Substitutions in a nanobody against acylphosphatase

Target, acylphosphatase: MSEEKRVKLVIFGIVQGVFYRTSAIKEAKMLTIVGWIKNRSDSSVECIAEGTRSNLEKFISWCKNGPPHAKVERIDVEWLEPTNEFTNFEIKYY

Starting nanobody (numbered sequentially, as is the target): QVQLVESGGGLVQAEGSLRLSCLVSGDISSSYLMGWYRQAPGKQREFVARINEYGYSSYADSVRGRFTISKDNSKKTLYLQMGSLQPEDTAVYYCRLNSYGPYWGQGTQVTVSS

Here is the predicted structure of the unmutated complex.
């Protein structure tokens, strides 16, 4: 069954300053995921992603490891209904 | 405004092929996500394939290996090449554009006879 979903991720660990966001953009592009990813002031990374459920599961699996110098300790995952508001996947600076 | 017009549907024998086209008219941004969805009678509309502005594509498991999505930016046209068609592929196929909100076409009927 093909289903489009939305997920909110909050990623904790050594995840800022290690190219996490730029690496996530590459993964999201290959999986045709749209949304955004940003650094939070508490040193976590926050992401909103929309795509097929199967591709979002692959994306979350990638996020658990991240790029080589990241150390992901925990990911909070919240599954949501898509809003279809996004056209690409980009870094959000605010 | 943006309009999407699907074409290329029809009746085909099982194991046959069809190519669907979706012509996009109106103002669209260069940053977009397009796709194909289908709806069989009595079923919910389901995802078939999508392609982004970078040319990456993804497919529903039921069509992977048999269908190929592509686009021609100069002609503003999205394509779905459907091969090895089976009766369960029978549906109305819809083009979708995710720029400025989701836009849908009116659909084109694909019927696969056994």
């Amino acid at each position: 069954m093909s289903e489009e979903k939305r997920v909110k991720l909050v990623i904790f660990g050594i995840v800022q300053g290690v190219f996490y966001r730029t690496s996530a953009i590459k993964e999201a592009k290959m999986l045709t995921i749209v949304g955004w990813i940003k650094n939070r002031s508490d040193s976590s990374v926050e992401c909103i992603a929309e795509g097929t459920r199967s591709n979002l599961e692959k994306f979350i699996s990638w996020c658990k490891n991240g790029p080589p110098h990241a150390k992901v300790e925990r990911i909070d995952v919240e599954w949501l209904e898509p809003t279809n508001e996004f056209t690409n996947f980009e870094i959000k600076y605010y | 405004q943006v309009q999407l017009v699907e074409s290329g549907g029809g009746l085909v024998q099982a194991e046959g092929s069809l190519r669907l086209s979706c012509l996009v008219s109106g103002d669209i941004s260069s940053s977009y996500l397009m796709g194909w969805y289908r709806q069989a009678p009595g079923k919910q509309r389901e995802f078939v394939a999508r392609i982004n502005e970078y040319g990456y594509s993804s497919y529903a498991d039921s069509v992977r290996g048999r269908f190929t999505i592509s686009k021609d930016n100069s002609k503003k046209t999205l394509y779905l090449q459907m091969g090895s068609l089976q009766p369960e592929d029978t549906a109305v196929y819809y083009c979708r554009l995710n720029s400025y909100g989701p836009y849908w076409g009116q659909g084109t009927q694909v019927t696969v006879s056994s």

All structures and changes in binding described here were computed, and none was measured.

The first mutant, N98D in CDR3, was evaluated for its effect on predicted binding, and the call was strongly unfavorable. N98 had hydrogen bonded to the backbone of target F86, in a loop near the C-terminus. With aspartate, no reliable complex was obtained. Asparagine can donate a hydrogen bond and a carboxylate cannot, which may explain the loss. The starting design remained the template.

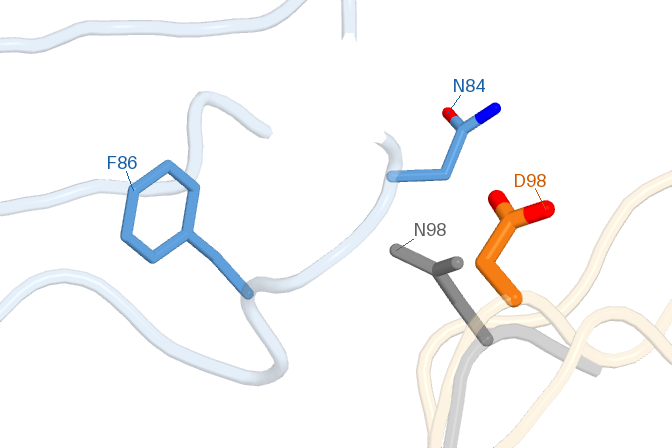
N98D near target N84 and F86, with the old side chain in gray, the new one in orange and target residues in blue. Each close-up shows one of several predicted models, with close polar atoms joined by dashes; the discussion ignores those that don't recur across predictions.

Relative to the template, L33Y/Y56T made the predicted interaction much weaker. L33 in CDR1 had only grazed target T32, V34 and T87, while Y56 in CDR2 had packed against target helix residues K29 and M30. The mutant could not be placed with confidence. Tyrosine may have crowded position 33, or threonine may have been too small to cover the helix; the pair did not separate these possibilities.

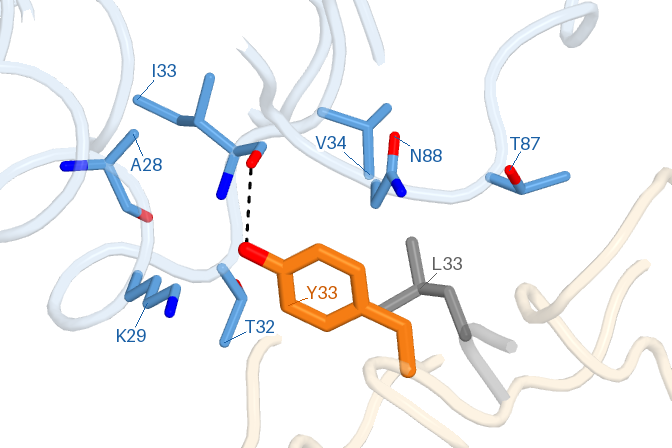
L33Y among target K29, T32, V34, T87 and N88.

Bearing S57Q in CDR2, the binder was predicted to bind with essentially unchanged strength. Serine and glutamine both made only marginal contact with target M30 and T32, so the longer polar side chain apparently found nothing new to engage. It was not retained.

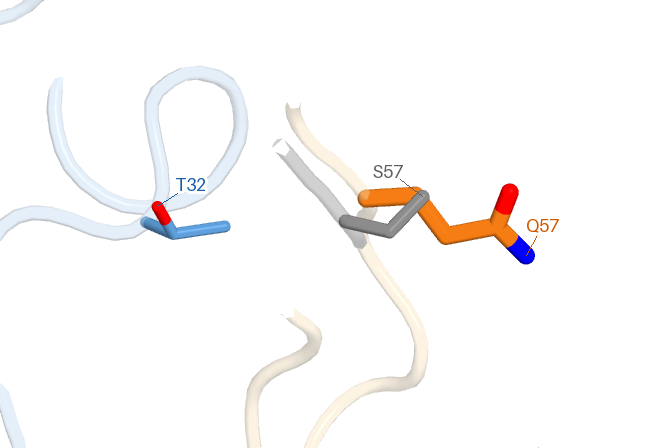
S57Q beside target T32.

For S31D in CDR1, the computed effect on binding was neutral. Aspartate preserved the serine's hydrogen bond to target N88, packed against that residue and formed a salt bridge with target K29, as did binder E53. The cost of stripping water from these charges may have offset their attraction. The template kept S31.

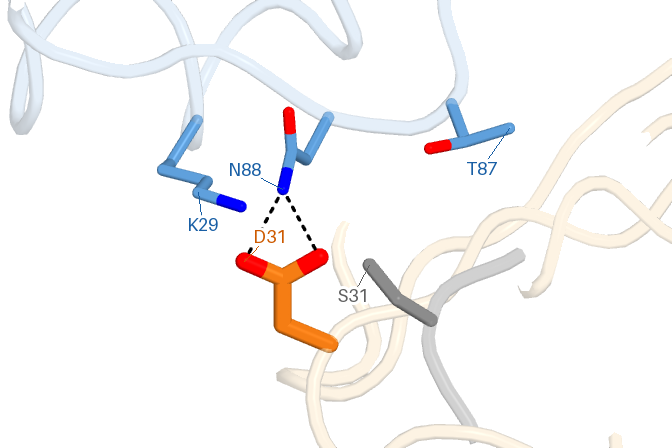
S31D with target K29, T87 and N88.

Compared with the template, P102L in CDR3 strengthened the predicted interaction. Proline had rested on target N84, whereas leucine packed on target E85 and T87. Elsewhere, binder Y32 gained packing on target K29 and V34 and a hydrogen bond to the backbone of target I33, while binder Y56 lost its packing on K29. The longer hydrophobic side chain plausibly covered the target loop better. This mutant became the template.

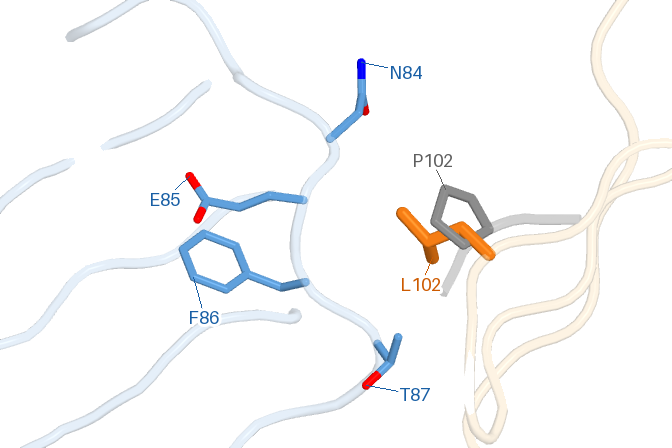
P102L along the target loop from N84 to T87.

With R50F/R96L/L102F, the binder was expected to bind far less strongly. R50 in CDR2 had formed a salt bridge with target strand residue E4 and packed on target T32. In CDR3, R96 had only skimmed target N84, and L102 had lain against target E85 and T87. No dependable binding mode emerged. Removing the positive partner of E4 was a likely cause, but none of these substitutions was examined alone.

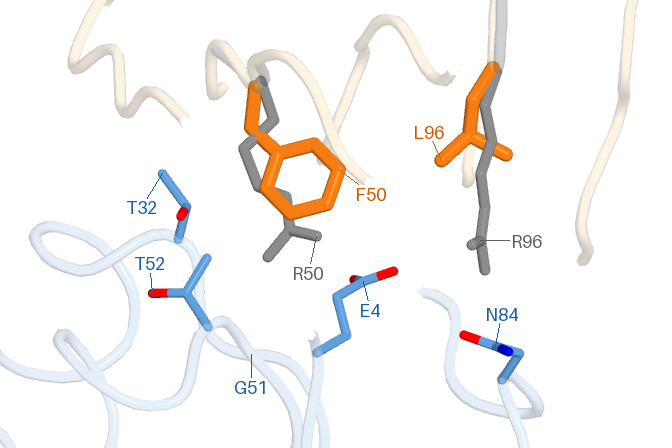
R50F and R96L with target E4, T32, T52 and N84.

The prediction for L102G was unfavorable. Glycine gave up the packing on target E85 and T87 and scarcely reached target N84. Binder Y32 lost the contacts that had arrived with leucine, and binder Y56 returned to target K29. This supported the idea that position 102 benefits from a side chain able to lie against the loop, and leucine stayed.

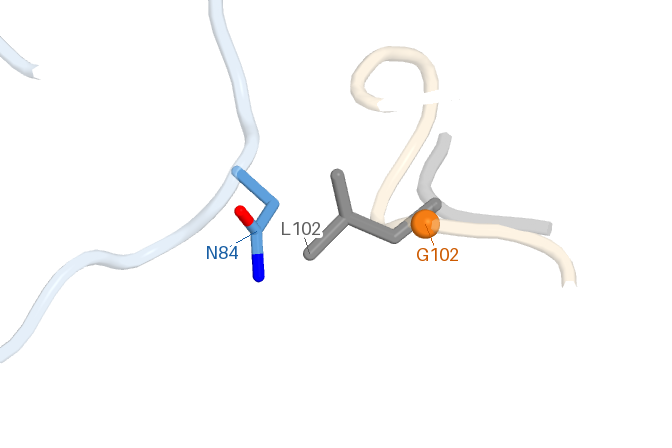
L102G near target N84.

Relative to the template, N98K weakened the modelled interaction. Lysine still hydrogen bonded to the backbone of target F86 but lost the asparagine's packing on target T87, and the binder shifted. Binder Y32 lost its contacts, while binder S31 gained a hydrogen bond to target N88 and binder Y54 and Y56 engaged target K29. Donating a hydrogen bond seemed insufficient at position 98, where a compact, neutral side chain may fit better.

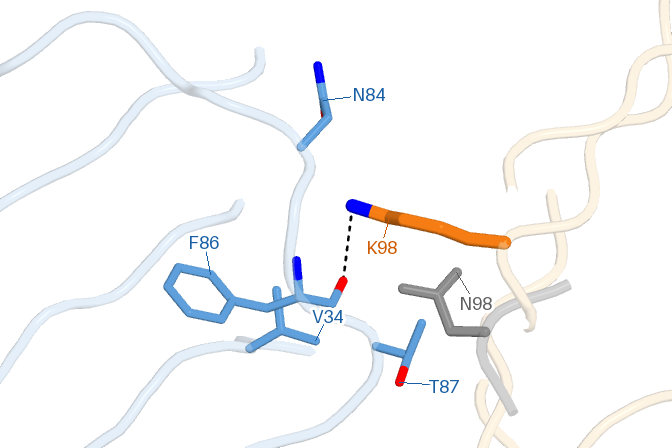
N98K with target V34, N84, F86 and T87.

Carrying N52D in CDR2, the binder was predicted to bind much less strongly. N52 had hydrogen bonded to the backbone of target K29, and the aspartate mutant gave no trustworthy complex. Backbone carbonyls near the end of a helix suit a donor and tend to repel a negative charge, so this may have resembled N98D.

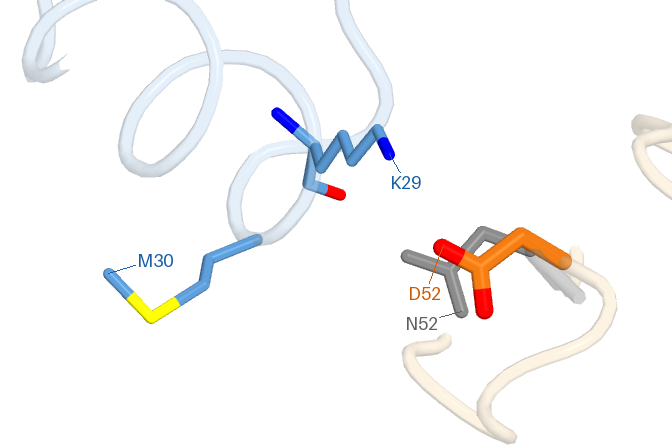
N52D beside target K29 and M30.

S99D/Y100R in CDR3 was evaluated next, and the predicted effect was strongly favorable. Both original residues had merely brushed target T87. D99 did the same, and R100 had no persistent target contact. Binder S31 gained hydrogen bonds to target T87 and N88, and binder Y56 regained target K29, while binder Y32 lost its contacts with target K29, I33 and V34. Direct contacts at the substituted positions did not explain the gain, which may have come through the shape of CDR3. Both substitutions entered the template.

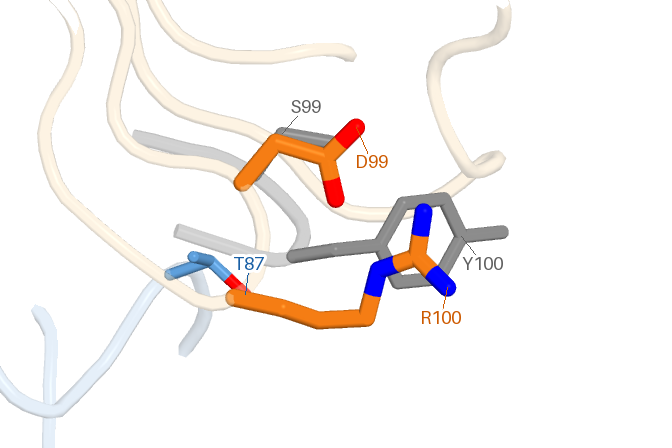
S99D and Y100R near target T87.

Against this template, Y56D made the predicted interaction much weaker. The tyrosine had covered target K29 and M30, and with aspartate the binder's placement became uncertain. Although a negative charge might have paired with the lysine, this patch appeared to need a broad surface against the methionine and the lysine's hydrocarbon stem.

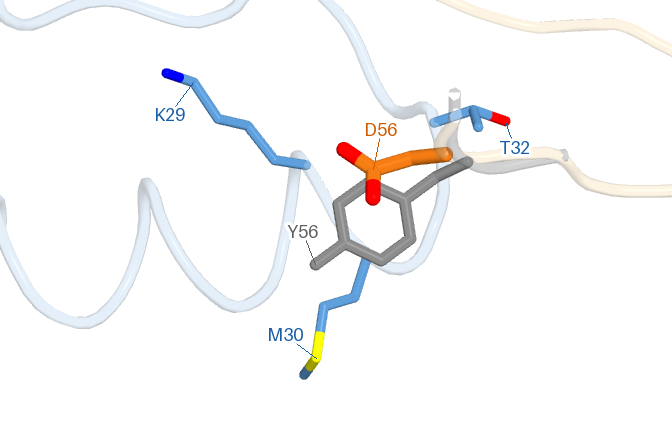
Y56D with target K29, M30 and T32.

Bearing Y32W/Y56P, the binder was expected to bind far more weakly. Y32 in CDR1 had by then only a glancing contact with target T87, while Y56 still packed on target K29 and M30. No convincing complex formed. Proline removed the aromatic ring and could have distorted CDR2, consistent with the earlier losses at position 56, though the tryptophan may also have contributed.

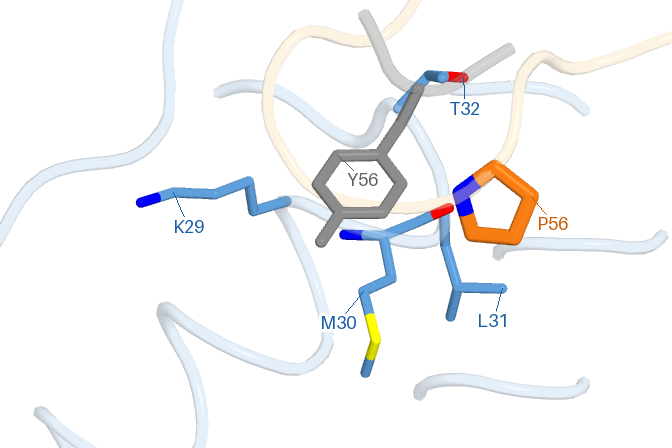
Y56P next to target K29, M30, L31 and T32.

The computed verdict on S57G was unfavorable. Neither serine nor glycine made much contact with target T32. However, binder R50 lost its packing on T32, and binder S58 lost hydrogen bonds to target N55 and the backbone of target L31. Since glutamine had been tolerated here, glycine's flexibility may have loosened this part of CDR2.

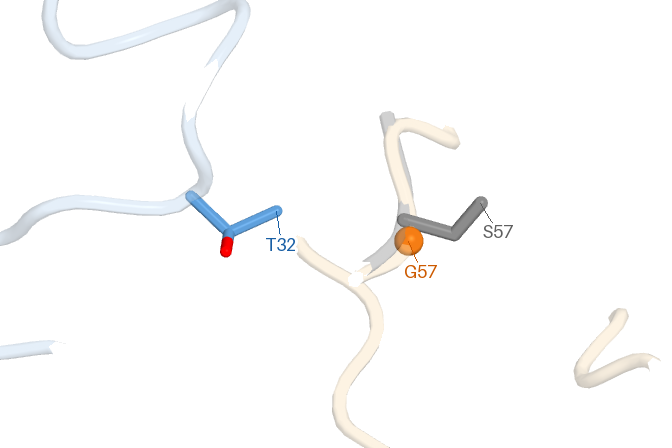
S57G near target T32.

Relative to the template, S31T/E53S/S58A made the predicted interaction stronger. In CDR1, T31 packed on target N88 in place of the serine's hydrogen bonds to T87 and N88. In CDR2, E53 had hardly reached those same target residues, and S53 had no lasting contact. A58 gave up the serine's packing on target T32 and its hydrogen bonds to target L31, T32 and N55, keeping only light contacts. Those bonds were apparently dispensable in this combination, but the contacts did not account for the gain, and no single substitution could be credited. All three were carried forward.

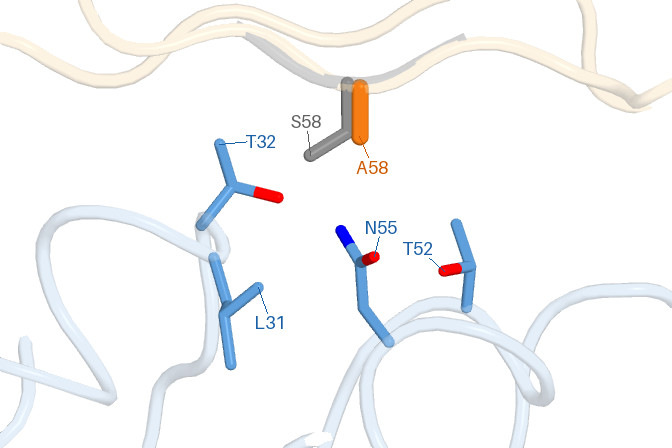
S58A with target L31, T32, T52 and N55.

With N52S/L102I, the binder was predicted to bind much less tightly. S52 lost the hydrogen bond to the backbone of target K29. L102 had packed on target N84 in this template, whereas isoleucine only skirted the loop from N84 to T87. Binder T31 also lost its packing on target N88. Serine may have been too short and isoleucine branched too near the backbone, and either could have caused the decline.

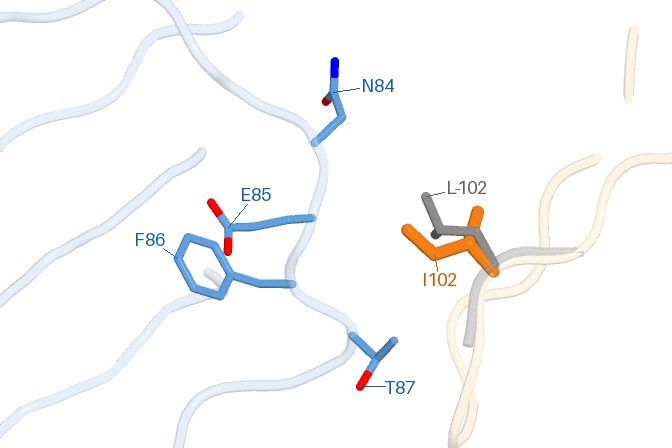
L102I along target N84, E85, F86 and T87.

R100L was assessed for its effect on modelled binding, and the call was strongly unfavorable. Arginine and leucine each made only slight contact with target T87, so the contacts offered no explanation. Arginine may have helped through long-range electrostatics or by supporting the CDR3 conformation, and it stayed in the template.

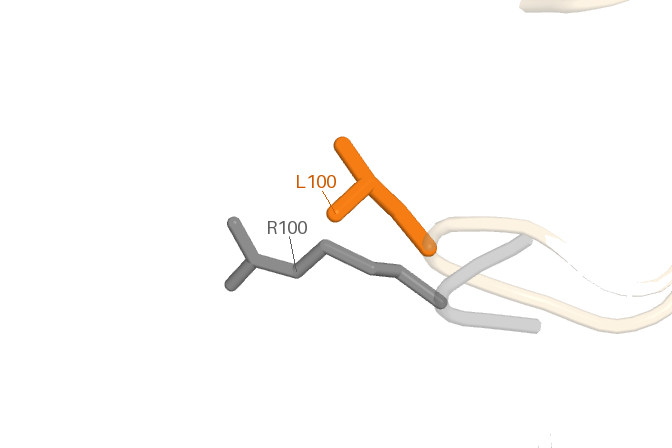
R100L, with no target residue close enough to be drawn.

Compared with the template, T31F weakened the predicted interaction. Phenylalanine lost the threonine's packing on target N88 and found no stable contact of its own. Binder Y32 gained packing on target T87, but binder N98 lost both its packing there and its hydrogen bonds to the backbone of target N84 and F86. Serine, aspartate and threonine had all been accommodated, suggesting that the ring was too bulky and disturbed the fit against this loop.

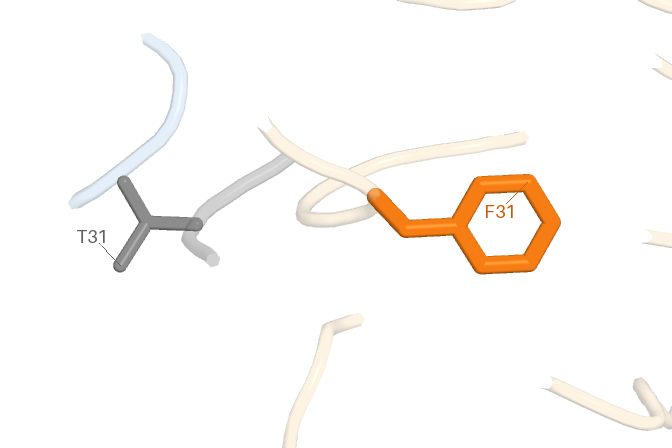
T31F, with no target residue near enough to be shown.

Bearing N52L/Y56F, the binder was expected to bind much less strongly. F56 preserved the packing on target K29 and M30. L52 packed on target T32 but could not hydrogen bond to the K29 backbone. The binder shifted, and its R50 lost a hydrogen bond to the backbone of target T32. Given N52D, the missing amide was the likelier cause, although a role for the tyrosine hydroxyl was not excluded.

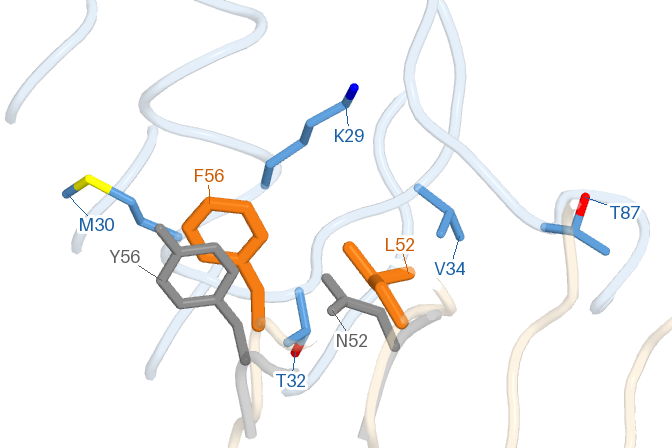
N52L and Y56F with target K29, M30, T32, V34 and T87.

For N98R, the predicted effect was unfavorable. Arginine kept the hydrogen bond to the backbone of target N84, exchanged the one to F86 for one to E85, and packed on target N84, E85 and T87. Binder R96 also gained a salt bridge with target E4. The added contacts did not explain the decline, but the result agreed with the aspartate and lysine mutants in suggesting that a small, uncharged amide suited this site.

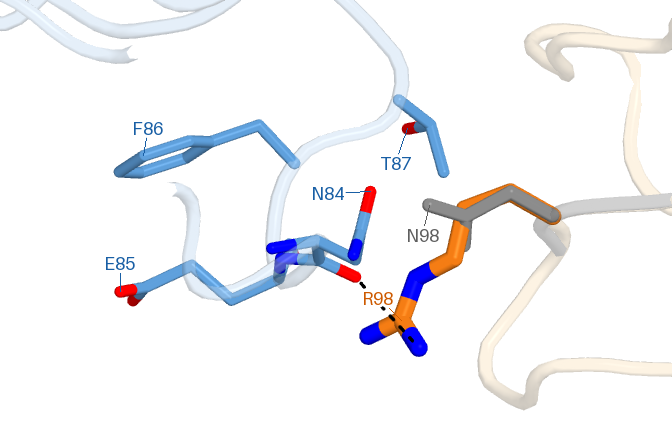
N98R against target N84, E85, F86 and T87.

The best design overall carried S31T/E53S/S58A/S99D/Y100R/P102L. It was predicted to bind far more strongly than the starting nanobody, and its interface was modelled with confidence.

Final sequence: QVQLVESGGGLVQAEGSLRLSCLVSGDISSTYLMGWYRQAPGKQREFVARINSYGYSAYADSVRGRFTISKDNSKKTLYLQMGSLQPEDTAVYYCRLNDRGLYWGQGTQVTVSS

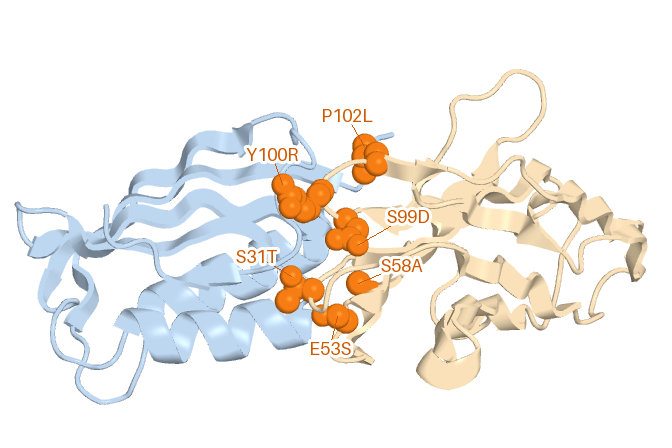
The final complex, with the target in pale blue, the binder in pale orange and side chains that differ from the start as orange spheres.

On this target, the predictions favored neutral amides facing exposed backbone: binder N52 at target K29, and binder N98 at target N84 and F86. They also favored an aromatic ring at binder position 56 over target K29 and M30, with binder Y54 alongside, packing on K29 and hydrogen bonding to target N88. Target E4 was held by a salt bridge from binder R50 and by framework residues Y37 and F47, although R50 was never changed alone and the other two were never varied. Along the target loop from N84 to N88, the preferred binder residues were leucine at 102 and a small side chain such as threonine at 31. Arginine at 100, in a design also carrying D99, was favored despite little direct contact.

The predictions argued against aspartate at binder positions 52 and 56, a charge of either sign at 98, glycine at 57 or 102, phenylalanine at 31 and leucine at 100. Extra salt bridges and packing did not reliably improve predicted binding, and keeping the amides against the target backbone appeared to matter more.